# Engineering a nanobody against a putative adenylate kinase

The nanobody studied here covers a largely helical surface of a putative adenylate kinase from Saccharolobus islandicus, where acidic side chains lie among exposed hydrophobic ones. All structures and binding effects below are computed, and none has been measured.

Target sequence: MIIIVTGTPGVGKTVASKKLSEALNLNYLSLSQFVIENKLYTEYDELRQSYIIDEDKVKEELEKIISTSHLVIETIYPSLVSTADLVVVLRKNPFSLYNELKGRGWADIKVAENVEAEILGVISQEAREAFKDKVCEVDTTEMSTEQILNKILNKQCDGPIEWLVDTKVQRFLEELDKIISSYENDI

Starting nanobody: QWQLVESGGGLVQAGGSLRLSCTASGRTSDRYYSGWYRQTAGNEREWVAFITGSGTTIYADSVKGRFTISRDNAKNTVYLQMNSLKPEDTAVYYCARKYYERARLYRIRYWGQGTPVTVSS

Folding the sequences together gives this model.
């Protein structure tokens, strides 16, 4: 049994993944930790303080583990996992997410890019393209970890979440875009 | 090279219609959002319409019910159907696309050259 728990940073993936793995008696795997421990990256982005992953090597090394194990896999890259029985996409209100990530002391561009990814549903789209009807989206806004876990276990999915129907979110997207544009220096 | 080519602008009478097209040449990806912007009097660029990677469409209040954004992925083209045009719709219309590069989780923005639309009274 392979369960993916995905979503942008700040939506509560780590706590939910660990509690889900305990409840189902599955092993827990952090893909970000797996990448670092196995050196499955090509470079480090100093501006965003993040590793640039080697997608082909990640897929190859994960396959060795997935074929012999029962896992909850926490990742922001759900399509790098070859198979899953359930894909949980955690979502969070973009304003709440912004506050969460700013509280971590991240660089403005990293915060803006990740909140923009949540607004535009980048990870949700990736998950749905790769896993179709196995996707369960859960809005984590103002929810406890126990409430989130209960929704997952009872398959009480919130369906596709579209933040952009809210005019305030549309304006917020424009502000985040200004921040990201200030770091663009393409030649 | 990745390029956006706009077409379909021109002169039209109030109440008329135009269809703008924005075709991307070169490499394609379905994982993007695309939008139309316009610059009117006062040289302010404003948002007009968006279409997301999932196909959700969103419109500025000033064009709701009159404009329709759509996408044909087979032709790598995004359209803006503009109906019931008004003199205040006179502007240079720009298309834009933003892509997500999964390995870096950031976007690359591209702009078209702009296509003039003039709506006469």
């Amino acid at each position: 049994m392979i369960i993916i728990v995905t979503g942008t940073p700040g939506v509560g993936k780590t706590v939910a993944s660990k509690k889900l793995s305990e409840a189902l008696n599955l092993n827990y795997l952090s893909l970000s930790q797996f990448v670092i421990e196995n050196k499955l990256y090509t470079e480090y982005d100093e501006l965003r303080q993040s590793y640039i992953i080697d997608e082909d090597k990640v897929k190859e090394e994960l396959e060795k583990i997935i074929s012999t194990s029962h896992l909850v896999i926490e990742t922001i890259y759900p399509s790098l996992v070859s198979t899953a029985d359930l894909v949980v996409v955690l979502r969070k209100n973009p304003f709440s997410l912004y506050n969460e990530l700013k509280g971590r002391g991240w660089a403005d561009i990293k915060v803006a890019e990740n909140v923009e990814a949540e607004i535009l549903g980048v990870i949700s789209q990736e998950a749905r393209e790769a896993f179709k009807d196995k996707v369960c989206e859960v809005d984590t806004t103002e929810m406890s970890t126990e409430q989130i876990l209960n929704k997952i276990l009872n398959k009480q999915c919130d369906g596709p979440i579209e933040w952009l129907v809210d005019t305030k979110v549309q304006r917020f997207l424009e502000e985040l875009d200004k921040i990201i544009s200030s770091y663009e220096n393409d030649i | 090279q990745w390029q956006l080519v706009e077409s379909g602008g021109g002169l039209v009478q109030a109440g008329g219609s135009l269809r703008l097209s924005c075709t991307a040449s070169g490499r394609t990806s379905d994982r993007y959002y695309s939008g139309w912007y316009r610059q009117t009097a006062g040289n302010e660029r404003e948002w007009v319409a968006f279409i997301t990677g999932s196909g959700t469409t969103i419109y500025a209040d000033s064009v709701k019910g009159r404009f329709t954004i759509s996408r044909d992925n087979a032709k790598n083209t995004v359209y803006l159907q503009m109906n019931s045009l008004k003199p205040e719709d006179t502007a240079v219309y720009y298309c834009a696309r933003k892509y997500y590069e999964r390995a870096r989780l950031y976007r690359i923005r591209y702009w078209g050259q702009g296509t003039p639309v003039t709506v006469s009274s």

Residues are numbered sequentially along each chain, not by an antibody scheme. Of the nanobody's binding loops, CDR1 initially meets target Leu120 and Glu126, CDR2 lies near target Leu164, and CDR3 reaches from target Glu55 to Asp177. Each variant is made from the incumbent, the best design so far, and compared with it.

1. With Arg102Pro in CDR3, predicted affinity falls sharply. The arginine packs against target Glu55, Tyr77 and Glu126, forming a salt bridge to Glu55 and a hydrogen bond to Ser79. The proline variant cannot be placed reliably on the target. Proline restricts the backbone and lacks an amide hydrogen, so it may distort the loop.

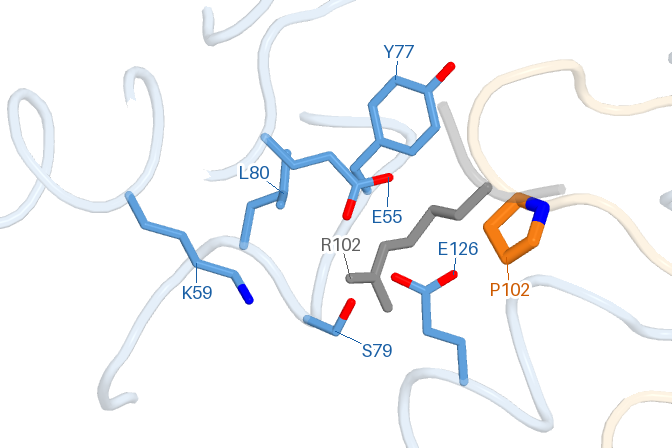
Arg102Pro, with the old side chain gray, the new one orange and target residues, including Glu55, Tyr77 and Glu126, blue. These views use one predicted model apiece and draw its polar contacts as dashes; some don't hold up in repeat predictions, and the text doesn't count them.

2. Thr52Ile in CDR2 is expected to enhance affinity and becomes the incumbent. Threonine only grazes target Leu164, whereas isoleucine rests against both Leu120 and Leu164. Replacing a hydroxyl with hydrocarbon probably suits this nonpolar patch.

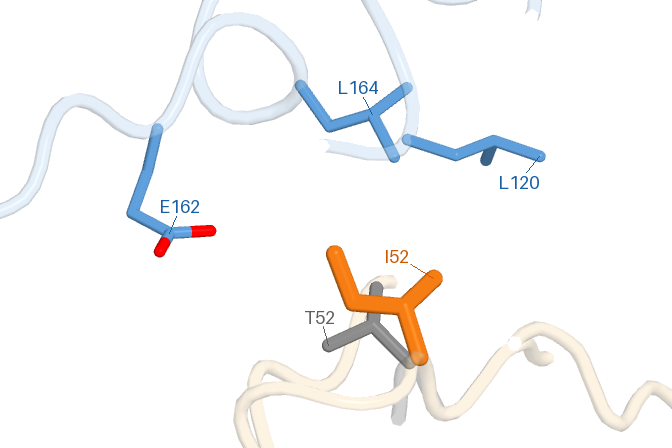
Thr52Ile beside target Leu120, Glu162 and Leu164.

3. Tyr32Trp in CDR1 leaves predicted affinity about level and is not retained. Tyrosine lies against target Leu120 and Val122, while tryptophan finds no stable contact. Binder Tyr33 picks up target Val122, which may offset the loss.

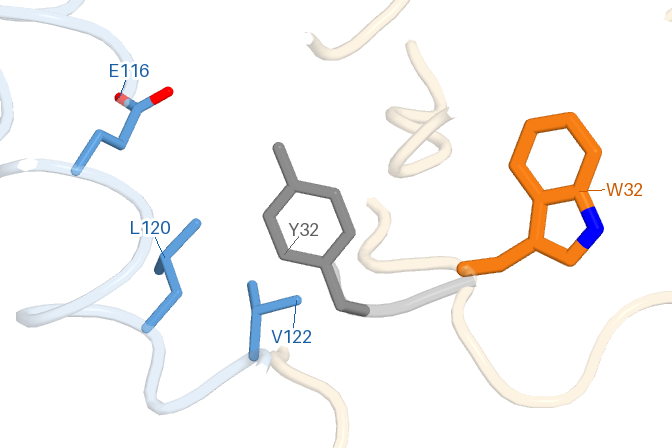
Tyr32Trp with target Glu116, Leu120 and Val122.

4. Tyr33Trp/Ala103Tyr is inferior by the score. In CDR1, tryptophan keeps the contact with target Leu120 and adds Val122. In CDR3, alanine's backbone hydrogen bond to target Glu55 gives way to tyrosine's packing against Ile53, Glu55 and Leu80 and hydrogen bonds to Lys59 and Tyr77. However, binder Tyr32 and Arg102 lose packing. The larger rings may displace their neighbours, though neither mutation is tested alone.

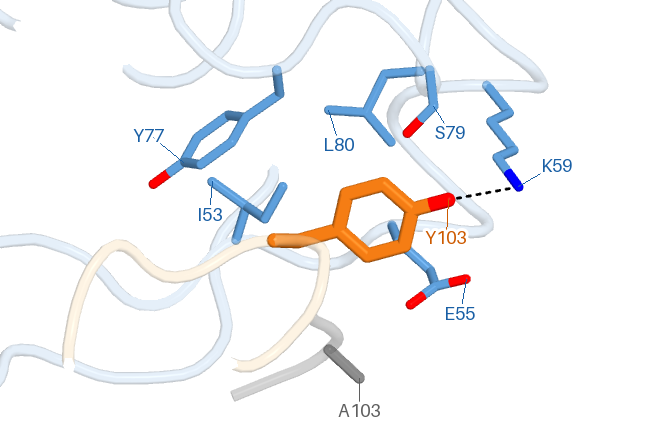
Ala103Tyr near target Ile53, Glu55 and Tyr77, with the old binder laid onto the new pose.

5. Tyr100His in CDR3 is about equal by the score, so the incumbent stays. Either ring contacts target Val122. The binder shifts, and its Arg31 gains packing against target Glu126 while its Lys98 loses a salt bridge to target Asp177. Such exchanges may roughly cancel.

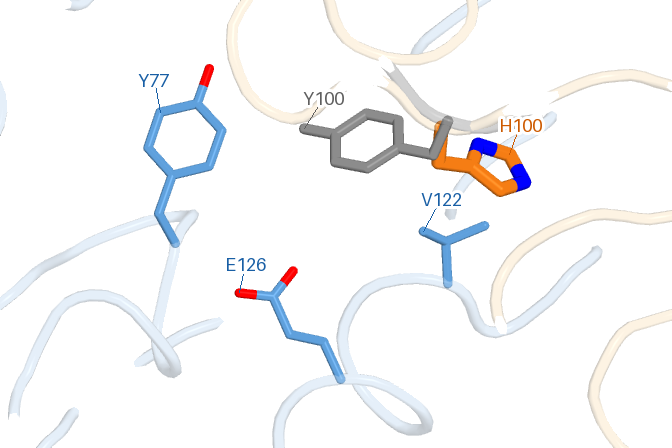
Tyr100His with target Tyr77, Val122 and Glu126.

6. With Ile58Ala/Arg104Thr, predicted affinity rises greatly, and both mutations are carried forward. In CDR2, isoleucine contacts target Leu164 and Gln170; alanine scarcely reaches Gln170, but binder Phe50 now meets target Leu164. In CDR3, threonine trades arginine's salt bridge to target Glu43 and contact with Ile52 for packing against Ser50. Smaller side chains may let the loops settle, but the contacts do not explain so large a gain or show which mutation supplies it.

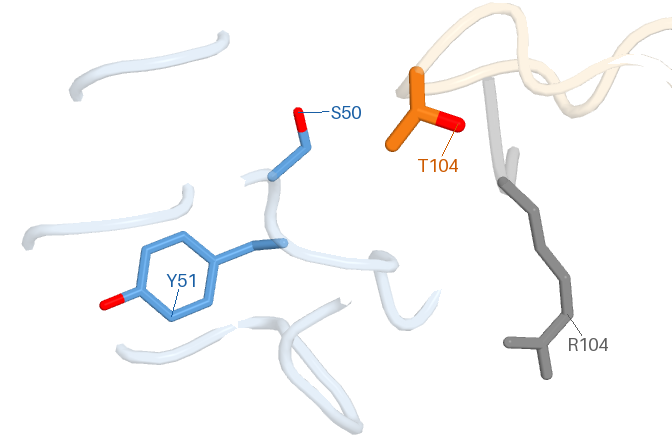
Arg104Thr beside target Ser50 and Tyr51, with the old binder laid onto the new pose.

7. Tyr106Asp in CDR3 is expected to reduce affinity severely. Like tyrosine, aspartate touches target Arg48, and it adds a salt bridge there. It also brings a negative charge close to target Glu113, and the binder shifts. Repulsion and the loss of the ring plausibly outweigh the new ion pair.

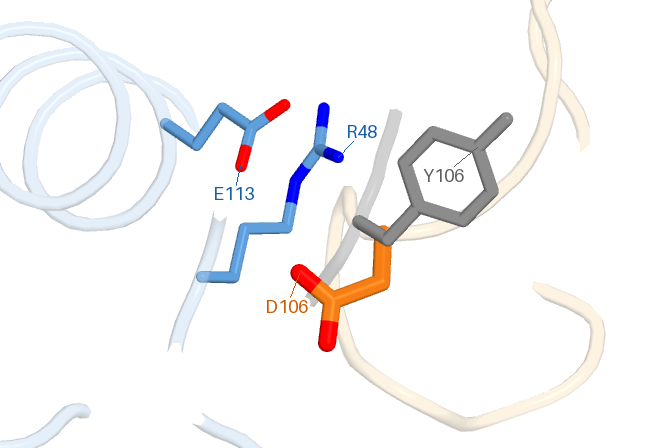
Tyr106Asp with target Arg48 and Glu113.

8. Gly53Tyr in CDR2 makes predicted affinity fall. Glycine only brushes target Gln125, whereas tyrosine packs against Gln125 and Glu129 and hydrogen-bonds to the latter. Meanwhile binder Arg31 exchanges its salt bridge from target Glu129 to Glu126, and binder Tyr32 and Phe50 lose target Val122 and Leu164, respectively. The added bulk seems to cost packing elsewhere.

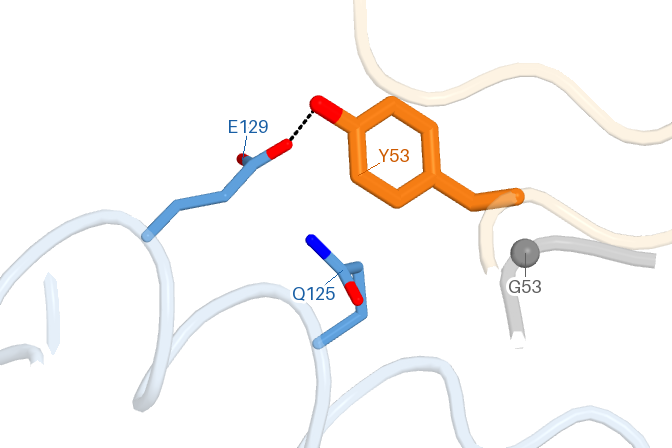
Gly53Tyr beside target Gln125 and Glu129.

9. Arg102Asn/Tyr106Glu is far inferior by the score. Asparagine reaches target Ile52 and Ile53 but gives up arginine's salt bridges to Glu55 and Glu126. Glutamate keeps tyrosine's contact with target Arg48 and pairs with its charge, yet sits near the acidic target Asp45. This echoes variant 7, although the two mutations' effects cannot be separated.

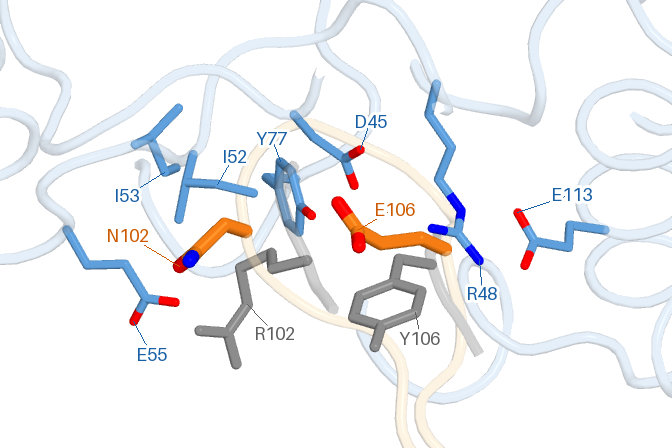
Arg102Asn/Tyr106Glu among target Asp45, Arg48, Ile52, Ile53 and Glu55.

10. Tyr100Phe/Arg102Leu is superior by the score and becomes the incumbent. Phenylalanine loses tyrosine's hydrogen bond to target Glu116 but preserves its packing against Glu116, Ala117, Leu120 and Val122. Leucine forgoes arginine's salt bridges and lies against target Tyr77 and Glu126, while binder Tyr32 gains a hydrogen bond to that glutamate. Nonpolar packing apparently suffices at these positions, though the credit belongs to the pair.

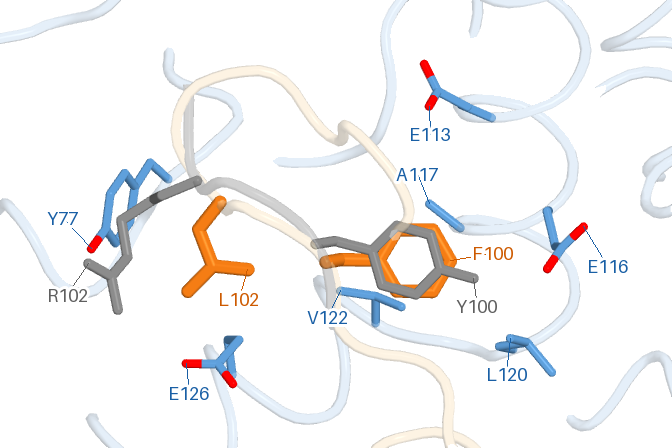
Tyr100Phe/Arg102Leu with target Tyr77, Glu116, Leu120, Val122 and Glu126.

11. Gly53Pro/Tyr106Arg is expected to reduce affinity. Proline presses against target Gln125, which glycine hardly reaches. Arginine loses tyrosine's hydrogen bond to target Asp45 and contact with Ile52, and lies against Glu113 and the like-charged Arg48. A stiffened CDR2, charge repulsion in CDR3, or both could be responsible.

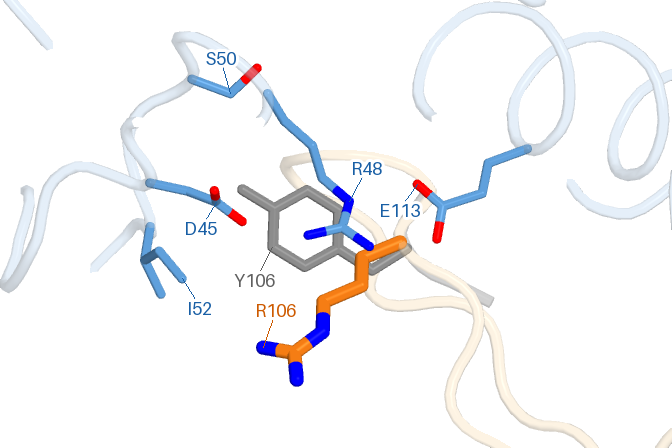
Tyr106Arg near target Asp45, Arg48, Ile52 and Glu113.

12. With Leu102Arg/Tyr106Arg, predicted affinity is essentially unchanged, and the incumbent stands. Binder Arg102 recovers the salt bridges to target Glu55 and Glu126 that leucine cannot make, while binder Arg106 again sits beside target Arg48. The two effects may be small or opposed; either way, arginine at 106 is tolerated in this setting.

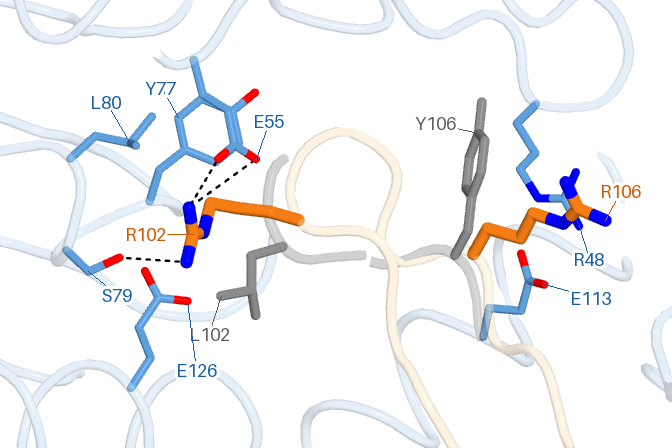
Leu102Arg/Tyr106Arg with target Arg48, Glu55, Tyr77 and Glu126.

13. Gly53Pro alone is probably inferior by the score and is set aside. Proline again makes fuller contact with target Gln125 than glycine does, but binder Tyr32 loses target Val122, and binder Ile52 loses target Leu164. Together with variants 8 and 11, this suggests that a side chain here disturbs nearby packing.

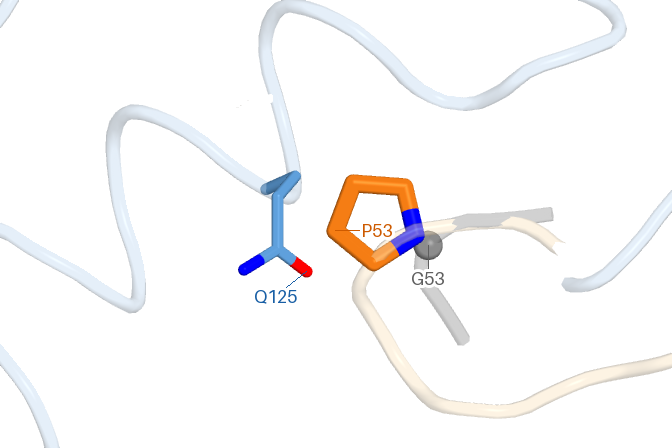
Gly53Pro beside target Gln125.

14. With Phe50Ile/Arg109His, predicted affinity falls. In CDR2, phenylalanine's packing against target Leu164 and Gln170 gives way to glancing contacts. In CDR3, histidine loses arginine's salt bridge to target Asp177 and hydrogen bond to Ser181, and merely skims Glu184. Isoleucine offers less surface, and histidine is shorter and mostly neutral, so either could account for the decline.

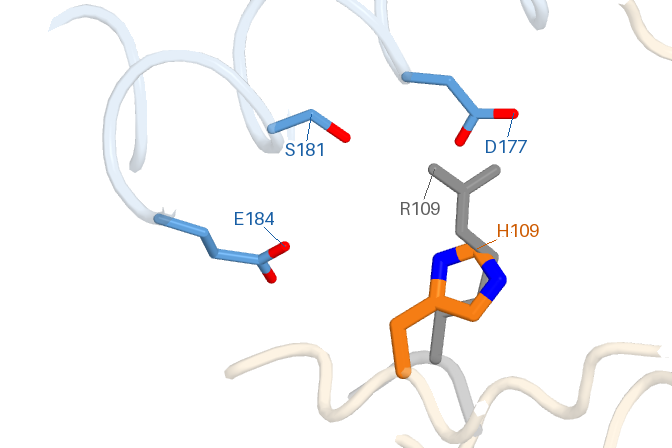
Arg109His with target Asp177, Ser181 and Glu184.

15. Ala103Ser in CDR3 is expected to enhance affinity slightly and is retained. Alanine contacts target Ile53 and Tyr77, and serine keeps only Ile53. No hydrogen bond from the new hydroxyl to the target appears, but binder Thr104 gains packing against target Ser50 and Ile52, so the small benefit may be indirect.

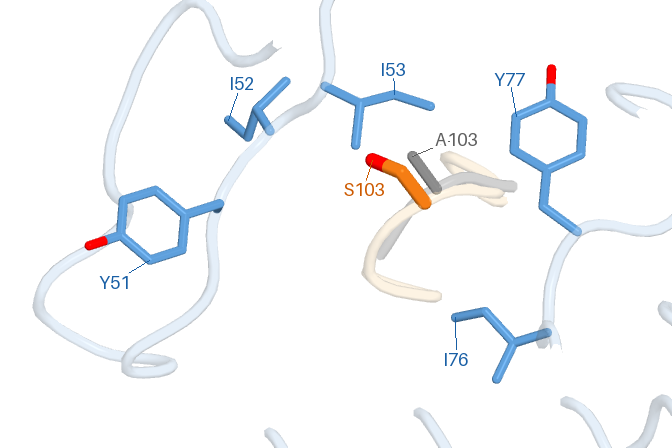
Ala103Ser near target Ile52, Ile53 and Tyr77.

The best design is variant 15, which carries Thr52Ile/Ile58Ala/Tyr100Phe/Arg102Leu/Ala103Ser/Arg104Thr. It is far superior to the starting nanobody by the score, and its interface is modelled with confidence.

Final nanobody: QWQLVESGGGLVQAGGSLRLSCTASGRTSDRYYSGWYRQTAGNEREWVAFIIGSGTTAYADSVKGRFTISRDNAKNTVYLQMNSLKPEDTAVYYCARKYFELSTLYRIRYWGQGTPVTVSS

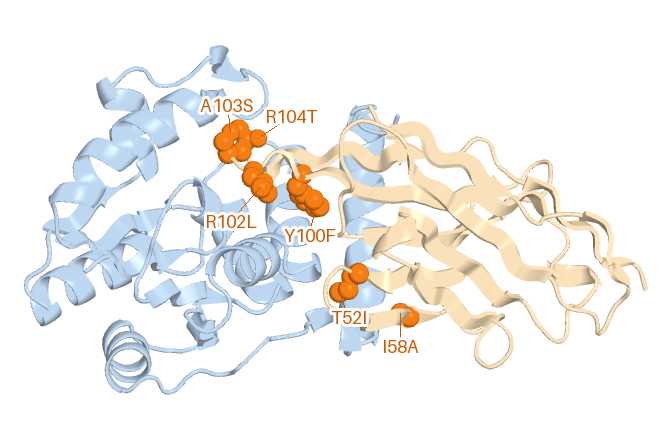
The whole final complex, with the target pale blue, the binder pale orange and the side chains that differ from the start as orange spheres.

Against this target, the predictions favor nonpolar packing flanked by positive charge. Binder Phe50 and Ile52 cover target Leu164, while the rings of binder Tyr32, Tyr33 and Phe100 cover the patch around target Leu120 and Val122. Binder Leu102 and Leu105 extend the packing to target Tyr77 and Ile76. The basic side chains of binder Lys98, Arg107 and Arg109 meet the acidic group of target Glu116, Asp177 and Asp186, although none is tested singly.

The predictions also favor small residues at binder positions 58 and 104 taken together, glycine at 53, tyrosine at 106 and, marginally, serine at 103. They argue against proline at 102, an acid at 106, added bulk at 53, larger rings at both 33 and 103, and shortening both 50 and 109. A new contact on this surface is best judged alongside the charges next to it and the packing it displaces.